Substitutions in a nanobody against a Mesorhizobium universal stress protein

The surface covered in this work ran from the end of a helix, through a loop and onto the strands of a universal stress protein from an unclassified Mesorhizobium. The binder was a nanobody (VHH) of 113 residues. All structures and binding outcomes here were computed predictions, and none was measured in an experiment.

Target sequence: MSYKSIIVNLAVDASPMPIVKVGIELAERFGARLIGLAAADVPTLVATGDGMVYEGEIMQIQRTEIEKRLAELRAEFERLVPASIFSEWGQAVCSPTRFLSISARSADLIVTGSEKGENVFR

Starting nanobody: QVQLQESGGGLVQAGGSLRLSCAASGNTLDLNRLGWYRQAPGKEREFVAAIKRDGSAAYADSVKGRFTISRDNAKNTVYLQMNSLKPEDTAVYYCASNSGDYWGQGTQVTVSS

Modelled complex:
């Protein structure tokens, strides 16, 4: 079976390079487009030393940090992917599992990392 | 948002040359890779050439050695120099950002035998 689209699902807490390199190799092998995805969610409530912090100020600070990290991942993805590969990027501030589930409905192959740094094909 | 405007198409005899231009504007990450695609009547759109901001480029096998892609980062403009044109190169040529996030309206290239 020929794959036409390949997703590399990037974790915000890990280096994108190993997963992106696998995705590049597969995209070249199959002549497929390569789609980079990254997402992270913001906790709804955060406990502090003084008690519970309501949604709002803490959420905005954490959202800003997540958005900064997502931009870093996009920049690294764009740097790594050769000009020869048809590539796309998607990001969201939401659950990574939900974002992947929604985004992967049209994907032929998904590359993601594991807890031990191994690549897991789906 | 990204805006892409192609120019430079036209009618040319086989063996001739044309230079296409694509003026681009938008977010830096959305303009990292700019490229040219083409579509002949009744055929699927196909990759021609692409170039990244760092100057690295790629070409379809059918155009290697005949076409040269270049870019001027200060003007956010990408160029496609097409030499030794063949009737098979007849198509609408589209400029695209990041492999199709945004597309121009296209410019017609017609190569007569």

On the target, the helix supplied Arg74, Glu78 and Arg79, the loop spanned Val81 to Phe86, and the strands supplied Arg33, Ser87 and Glu88. Numbering is sequential along each chain and follows no antibody scheme. Each step altered the current lead, meaning the best nanobody so far. The first lead was the starting design, which could not be placed on the target with confidence.

Step 1. K52F replaced a CDR2 lysine, which had no assignable contacts, with an aromatic ring. The variant ranked lower and was dropped. Its placement was also uncertain, so no contact could explain the difference.

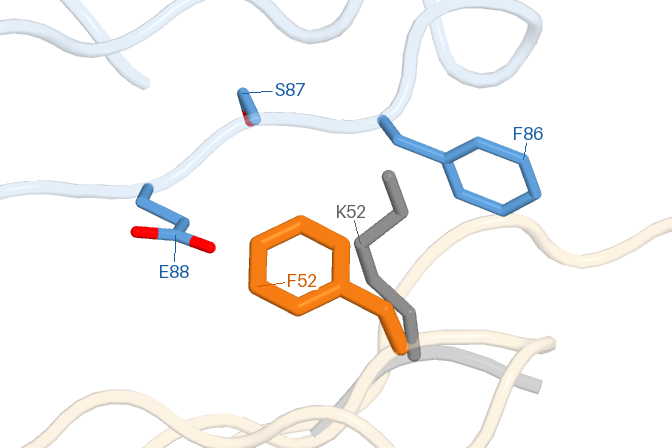
K52F near target Phe86, Ser87 and Glu88, with the old binder laid onto the new pose, the old side chain gray, the new one orange and target residues blue. The close-ups each come from a single predicted structure, whose polar contacts are dashed; the text goes by what most predictions agree on, which may be fewer bonds.

Step 2. A58F enlarged a CDR2 alanine that likewise had no defined partner. The substitution was predicted to be harmful. The nanobody still lacked a reliable pose, leaving the cause unknown, and the starting design remained the lead.

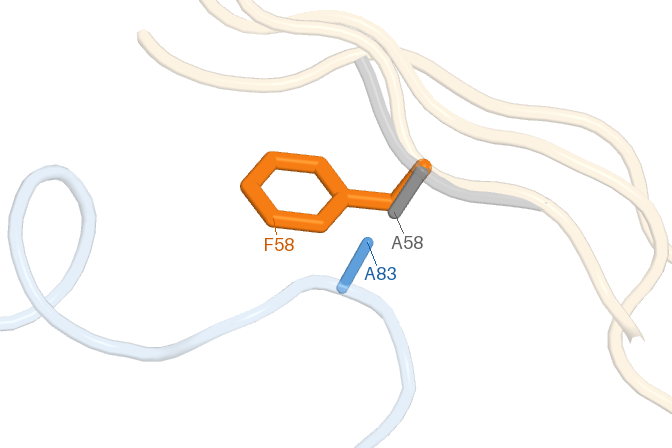
A58F near target Ala83, with the old binder laid onto the new pose.

Step 3. N32F exchanged a polar CDR1 asparagine, again without known contacts, for phenylalanine. The modelled interaction got stronger, and this variant became the current lead. It took up a definite pose, with Phe32 against target Glu78 and Ser87. The ring may have offered a better packing surface than the amide.

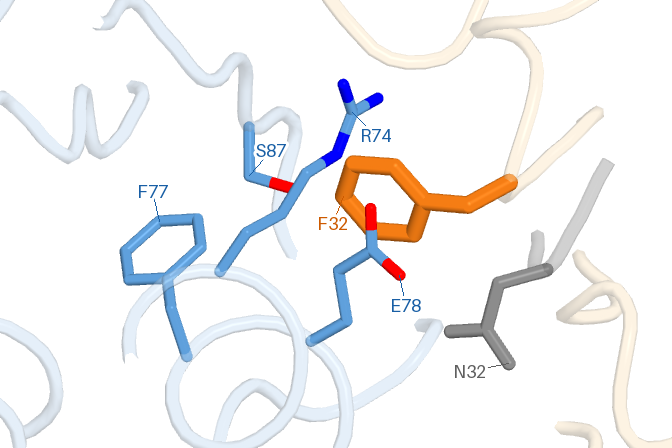
N32F with target Arg74, Phe77, Glu78 and Ser87.

Step 4. S97R put a long, positive side chain in CDR3, where serine had only grazed target Phe86. Predicted affinity decreased, and serine stayed. The pose became uncertain, perhaps because arginine's bulk or charge fitted poorly near the aromatic ring.

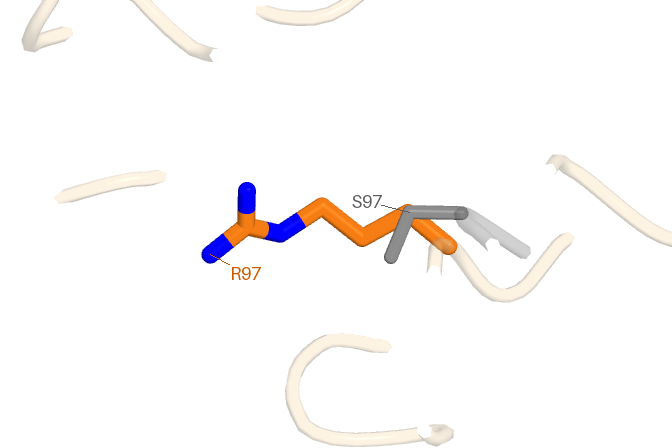
S97R, with no target residue close enough to be drawn.

Step 5. D30G/S56Q/N98R altered all three CDRs. Asp30 had formed a salt bridge with target Arg74, Ser56 had brushed target Ala83, and Asn98 had hydrogen-bonded to the backbone of target Ser87 through both its main chain and its side chain. The variant ranked far lower and was discarded. No dependable pose remained. Losing the polar contacts was a plausible cause, but no single substitution could be blamed.

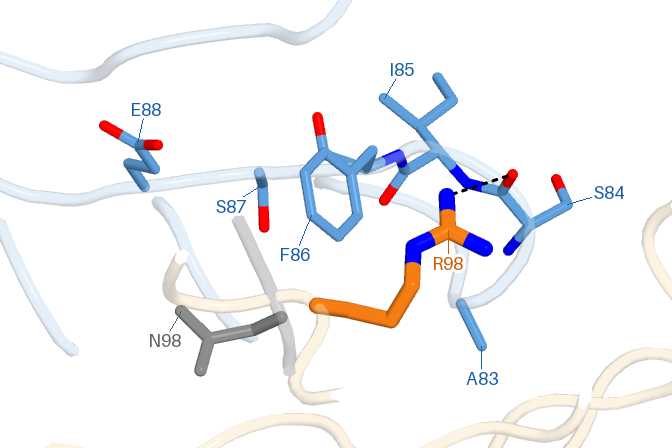
N98R with the target stretch from Ala83 to Glu88.

Step 6. S56G removed the CDR2 side chain at the fringe of target Ala83. The result was superior by the score and was carried forward with Phe32. Gly56 met Ala83 just as lightly, so the contacts did not explain the gain. Glycine allows backbone angles that other residues resist, which may have eased the CDR2 turn.

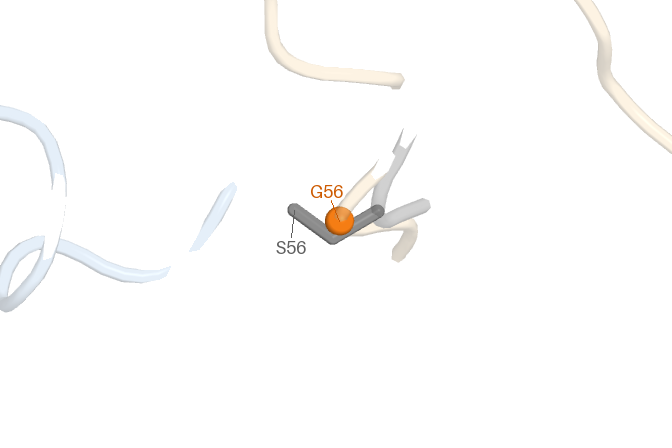
S56G, with no target residue near enough to appear.

Step 7. S99T added a methyl branch in CDR3. The backbone of Ser99 had hydrogen-bonded to target Arg33 and to the backbone of target Ser87, and the residue had rested against target Glu88. The modelled interaction got weaker, so the lead was unchanged. Thr99 kept only the Glu88 packing, suggesting that in this background the branch shifted the main chain.

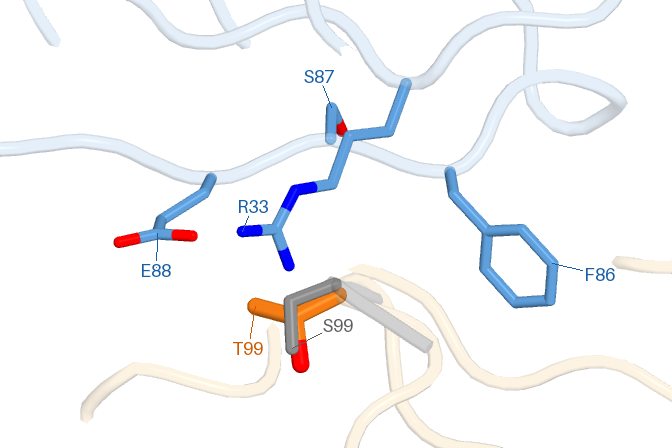
S99T with target Arg33, Phe86, Ser87 and Glu88.

Step 8. K52F/G56W/G100I introduced three hydrophobic side chains. Lys52 had hydrogen-bonded to the backbone of target Glu78, Arg79 and Val81 while lying against Ala83. Gly56 and Gly100 had skimmed target Ala83 and Phe86, respectively. Predicted affinity decreased sharply, and the set was rejected. The nanobody could no longer be placed reliably. Lysine suits the free carbonyls at a helix end, to which phenylalanine cannot donate hydrogen bonds, although either glycine replacement could also have contributed.

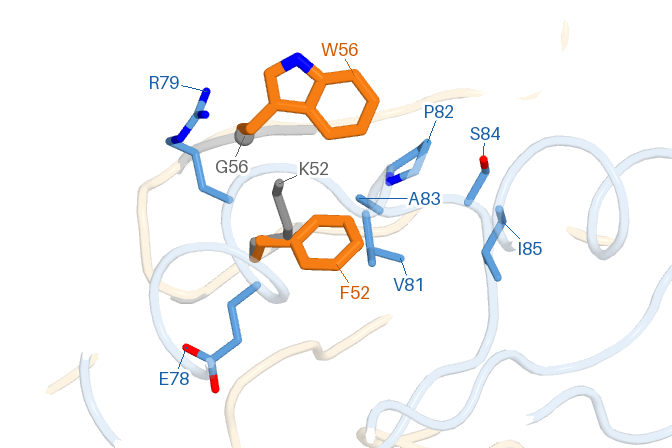
K52F and G56W laid onto the earlier design's pose, with target Glu78, Arg79 and Val81 to Ile85.

Step 9. F32T/S97D/S99T revisited three positions. Phe32 had lain against target Glu78 and Ser87, Ser97 had grazed target Phe86, and Ser99 had engaged target Arg33, Ser87 and Glu88. The combination ranked higher and became the current lead. Thr32 still packed against Glu78, and Asp97 stayed at the edge of Phe86. Thr99 kept the backbone bond to target Arg33 and the Glu88 packing, but not the bond to Ser87. No new contact accounted for the gain, and no one substitution could take credit. Since S99T alone had ranked lower, its companions apparently offset or altered its effect.

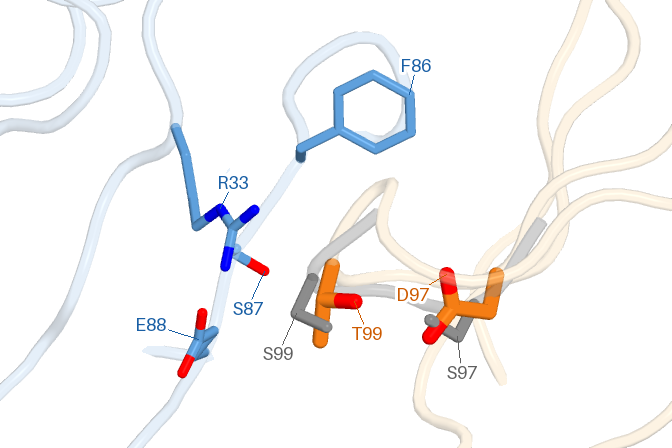
S99T and S97D with target Arg33, Phe86, Ser87 and Glu88.

Step 10. A96K lengthened and charged a CDR3 residue that sat against target Phe86. This was predicted to be very harmful and was not kept. Lys96 still touched Phe86, but the nanobody's own Arg33 left that ring and the backbone of target Ala83. It instead formed a salt bridge with target Glu78 and bonded to and packed against target Val81. Nanobody Arg53 also no longer lay near the like charge of target Arg74. These apparent gains probably could not repay the disturbed fit around Phe86.

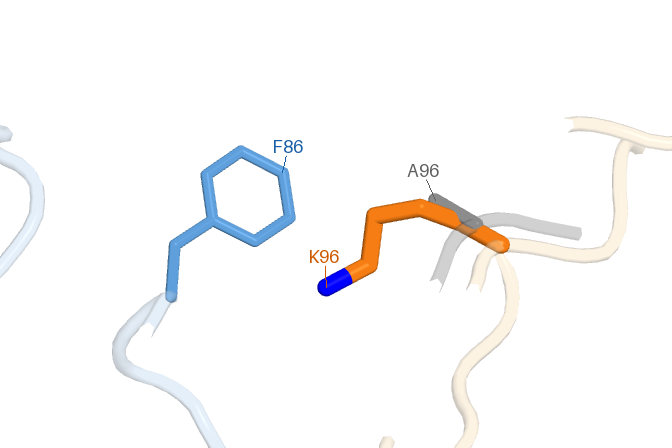
A96K with target Phe86.

Step 11. D30N neutralized the CDR1 aspartate that formed a salt bridge with target Arg74. The substitution was predicted to be harmless, ranking about the same, and the lead kept Asp30. Asn30 hydrogen-bonded to Arg74, which suggested that a polar partner was enough without a full charge.

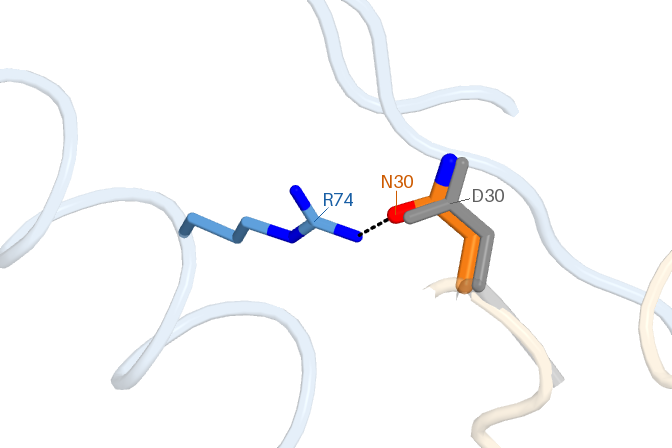
D30N with target Arg74.

Step 12. G100Y placed a large ring in CDR3, where glycine had made only glancing contact with target Phe86. The variant was far inferior by the score and was set aside. It had no trustworthy pose. There may have been no room for the ring, or the loop may have needed glycine's flexibility.

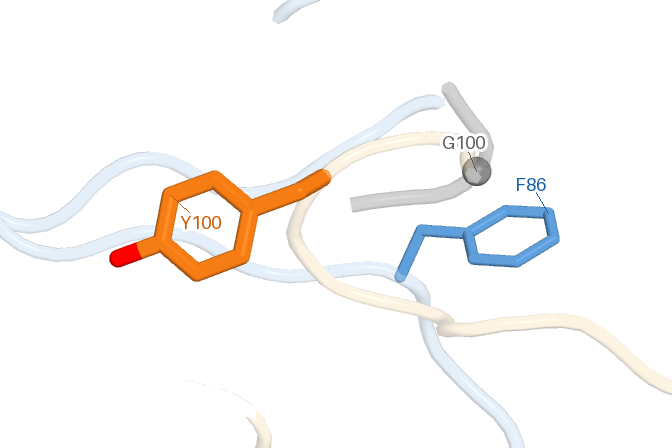
G100Y laid onto the earlier design's pose, with target Phe86.

Step 13. D30L swapped the salt-bridge partner of target Arg74 for a nonpolar residue of similar shape. Predicted affinity decreased, so Asp30 stayed. Leu30 found no lasting contact, and nanobody Arg53 was no longer close to Arg74. Because asparagine had been tolerated, the likely cost was the loss of hydrogen bonding more than the loss of charge.

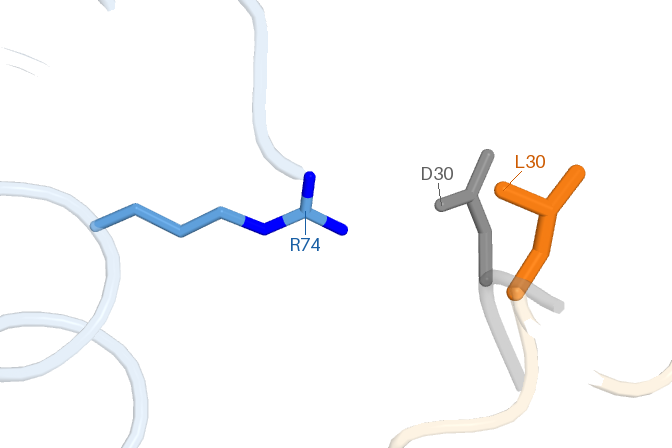
D30L with target Arg74.

Step 14. A50W put the largest side chain where a CDR2 methyl group had rested on target Ala83. The modelled interaction got much weaker, and alanine was retained. The pose was no longer well defined, plausibly because tryptophan filled space that the target loop needed.

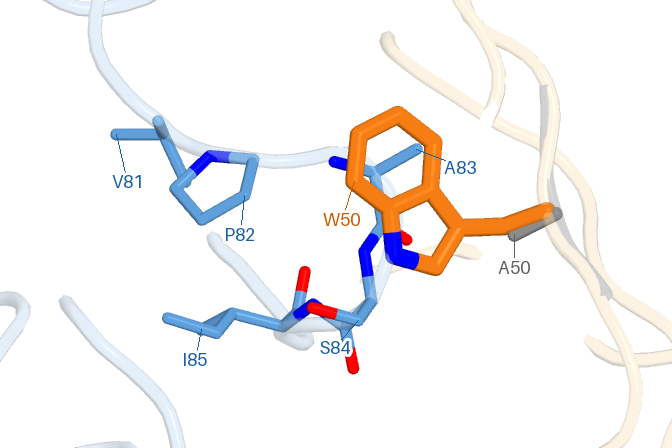
A50W laid onto the earlier design's pose, with target Val81 to Ile85.

Step 15. G100S gave a small polar side chain to the glycine bordering target Phe86. It ranked far lower and was dropped. As with tyrosine, the placement became unreliable. That even serine did this pointed to a need for glycine's backbone freedom, or to a space too tight for any side chain.

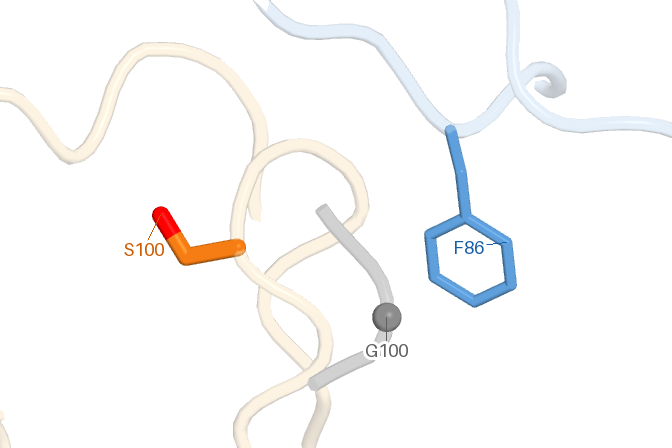
G100S laid onto the earlier design's pose, with target Phe86.

Step 16. N98V replaced the CDR3 asparagine that bonded to the backbone of target Ser87 with a branched hydrocarbon. Predicted affinity decreased steeply, and Asn98 stayed. No convincing pose emerged. Valine cannot form a side-chain hydrogen bond, and that loss may also have loosened the main-chain pairing with the target strand.

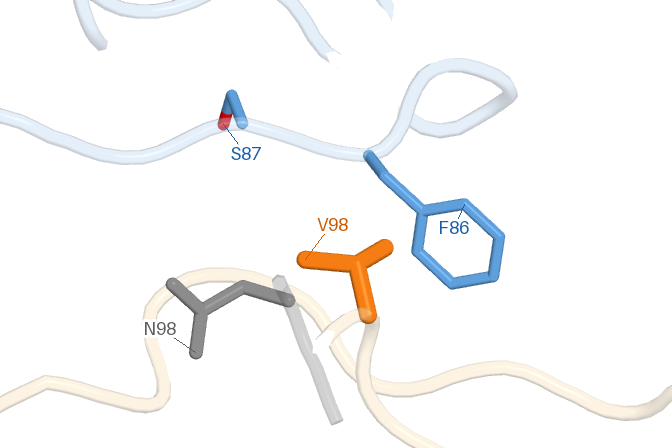
N98V laid onto the earlier design's pose, with target Phe86 and Ser87.

Step 17. A50I put a medium-sized aliphatic residue at the contact with target Ala83. The variant was far inferior by the score and was discarded. Its position on the target was uncertain. Together with the tryptophan result, this implied that position 50 had little room beyond a methyl group.

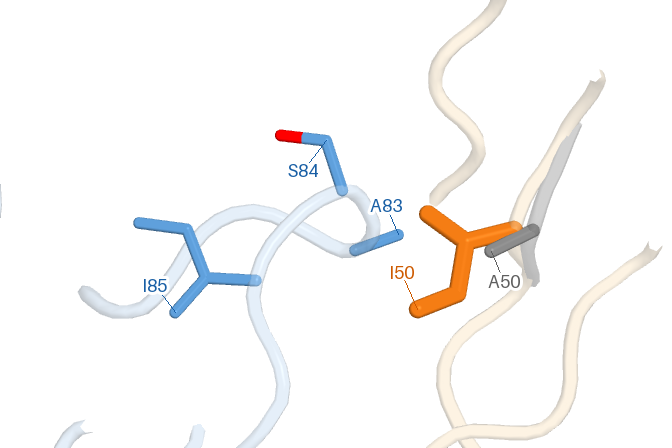
A50I laid onto the earlier design's pose, with target Ala83, Ser84 and Ile85.

Step 18. A58V branched the CDR2 alanine that lay against target Ala83 and Ser84. The modelled interaction got much weaker, leaving the lead unchanged. Val58 kept the Ala83 contact but lost Ser84, so the added bulk probably stopped the target loop from seating closely.

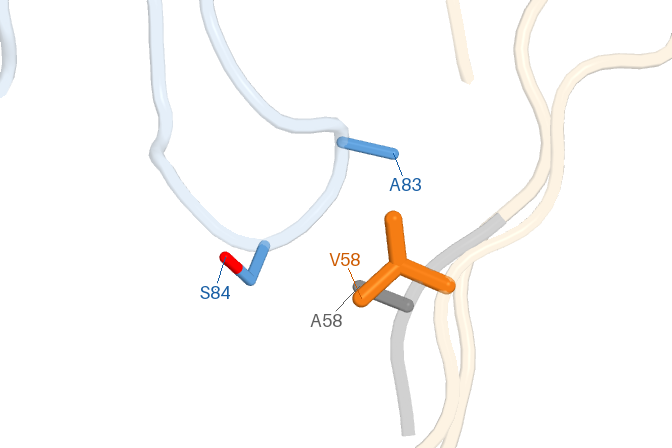
A58V with target Ala83 and Ser84.

The best design overall was the lead from step 9, which differed from the start by N32T/S56G/S97D/S99T. It ranked far higher than the starting nanobody, and its interface was predicted with moderate confidence.

Final nanobody: QVQLQESGGGLVQAGGSLRLSCAASGNTLDLTRLGWYRQAPGKEREFVAAIKRDGGAAYADSVKGRFTISRDNAKNTVYLQMNSLKPEDTAVYYCADNTGDYWGQGTQVTVSS

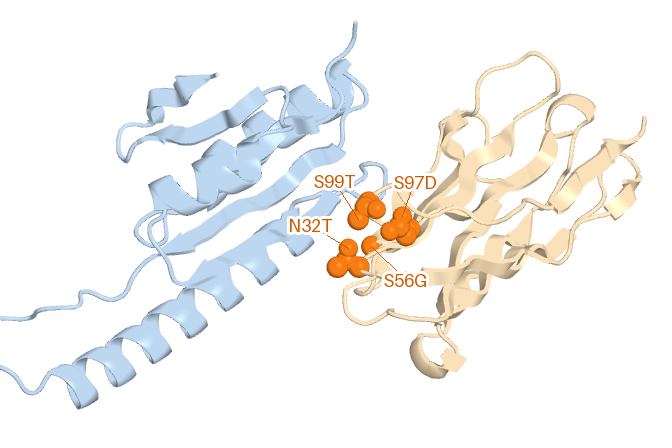
The whole final complex, with the target pale blue, the binder pale orange and the side chains that differ from the start as orange spheres.

The predictions favored a binder that met the target's exposed backbone with polar groups. Nanobody Lys52 bonded to the helix end and adjoining loop, though it was never changed alone in a defined pose. Nanobody Asn98 paired with target Ser87, and nanobody Arg33 bonded to target Ala83. Position 30 needed a hydrogen-bond acceptor, aspartate or asparagine, facing target Arg74. Nanobody Thr99 and Asp101 held target Arg33, although like charges remained close between Asp101 and target Glu88, and between nanobody Arg53 and target Arg74.

Around the target loop, the predictions favored small residues: alanine at 50 and 58 against target Ala83, and alanine at 96 and glycine at 100 beside target Phe86. Untested framework aromatics completed the packing, with Tyr37 and Trp103 on target Phe86 and Phe47 on target Ser84. Glycine was preferred to serine at 56, while Thr32, Asp97 and Thr99 were supported only as a set. The substitutions to avoid were those that added bulk at 50, 58, 96 or 100, put arginine at 97, or replaced the polar side chains at 30 and 98 with hydrocarbons.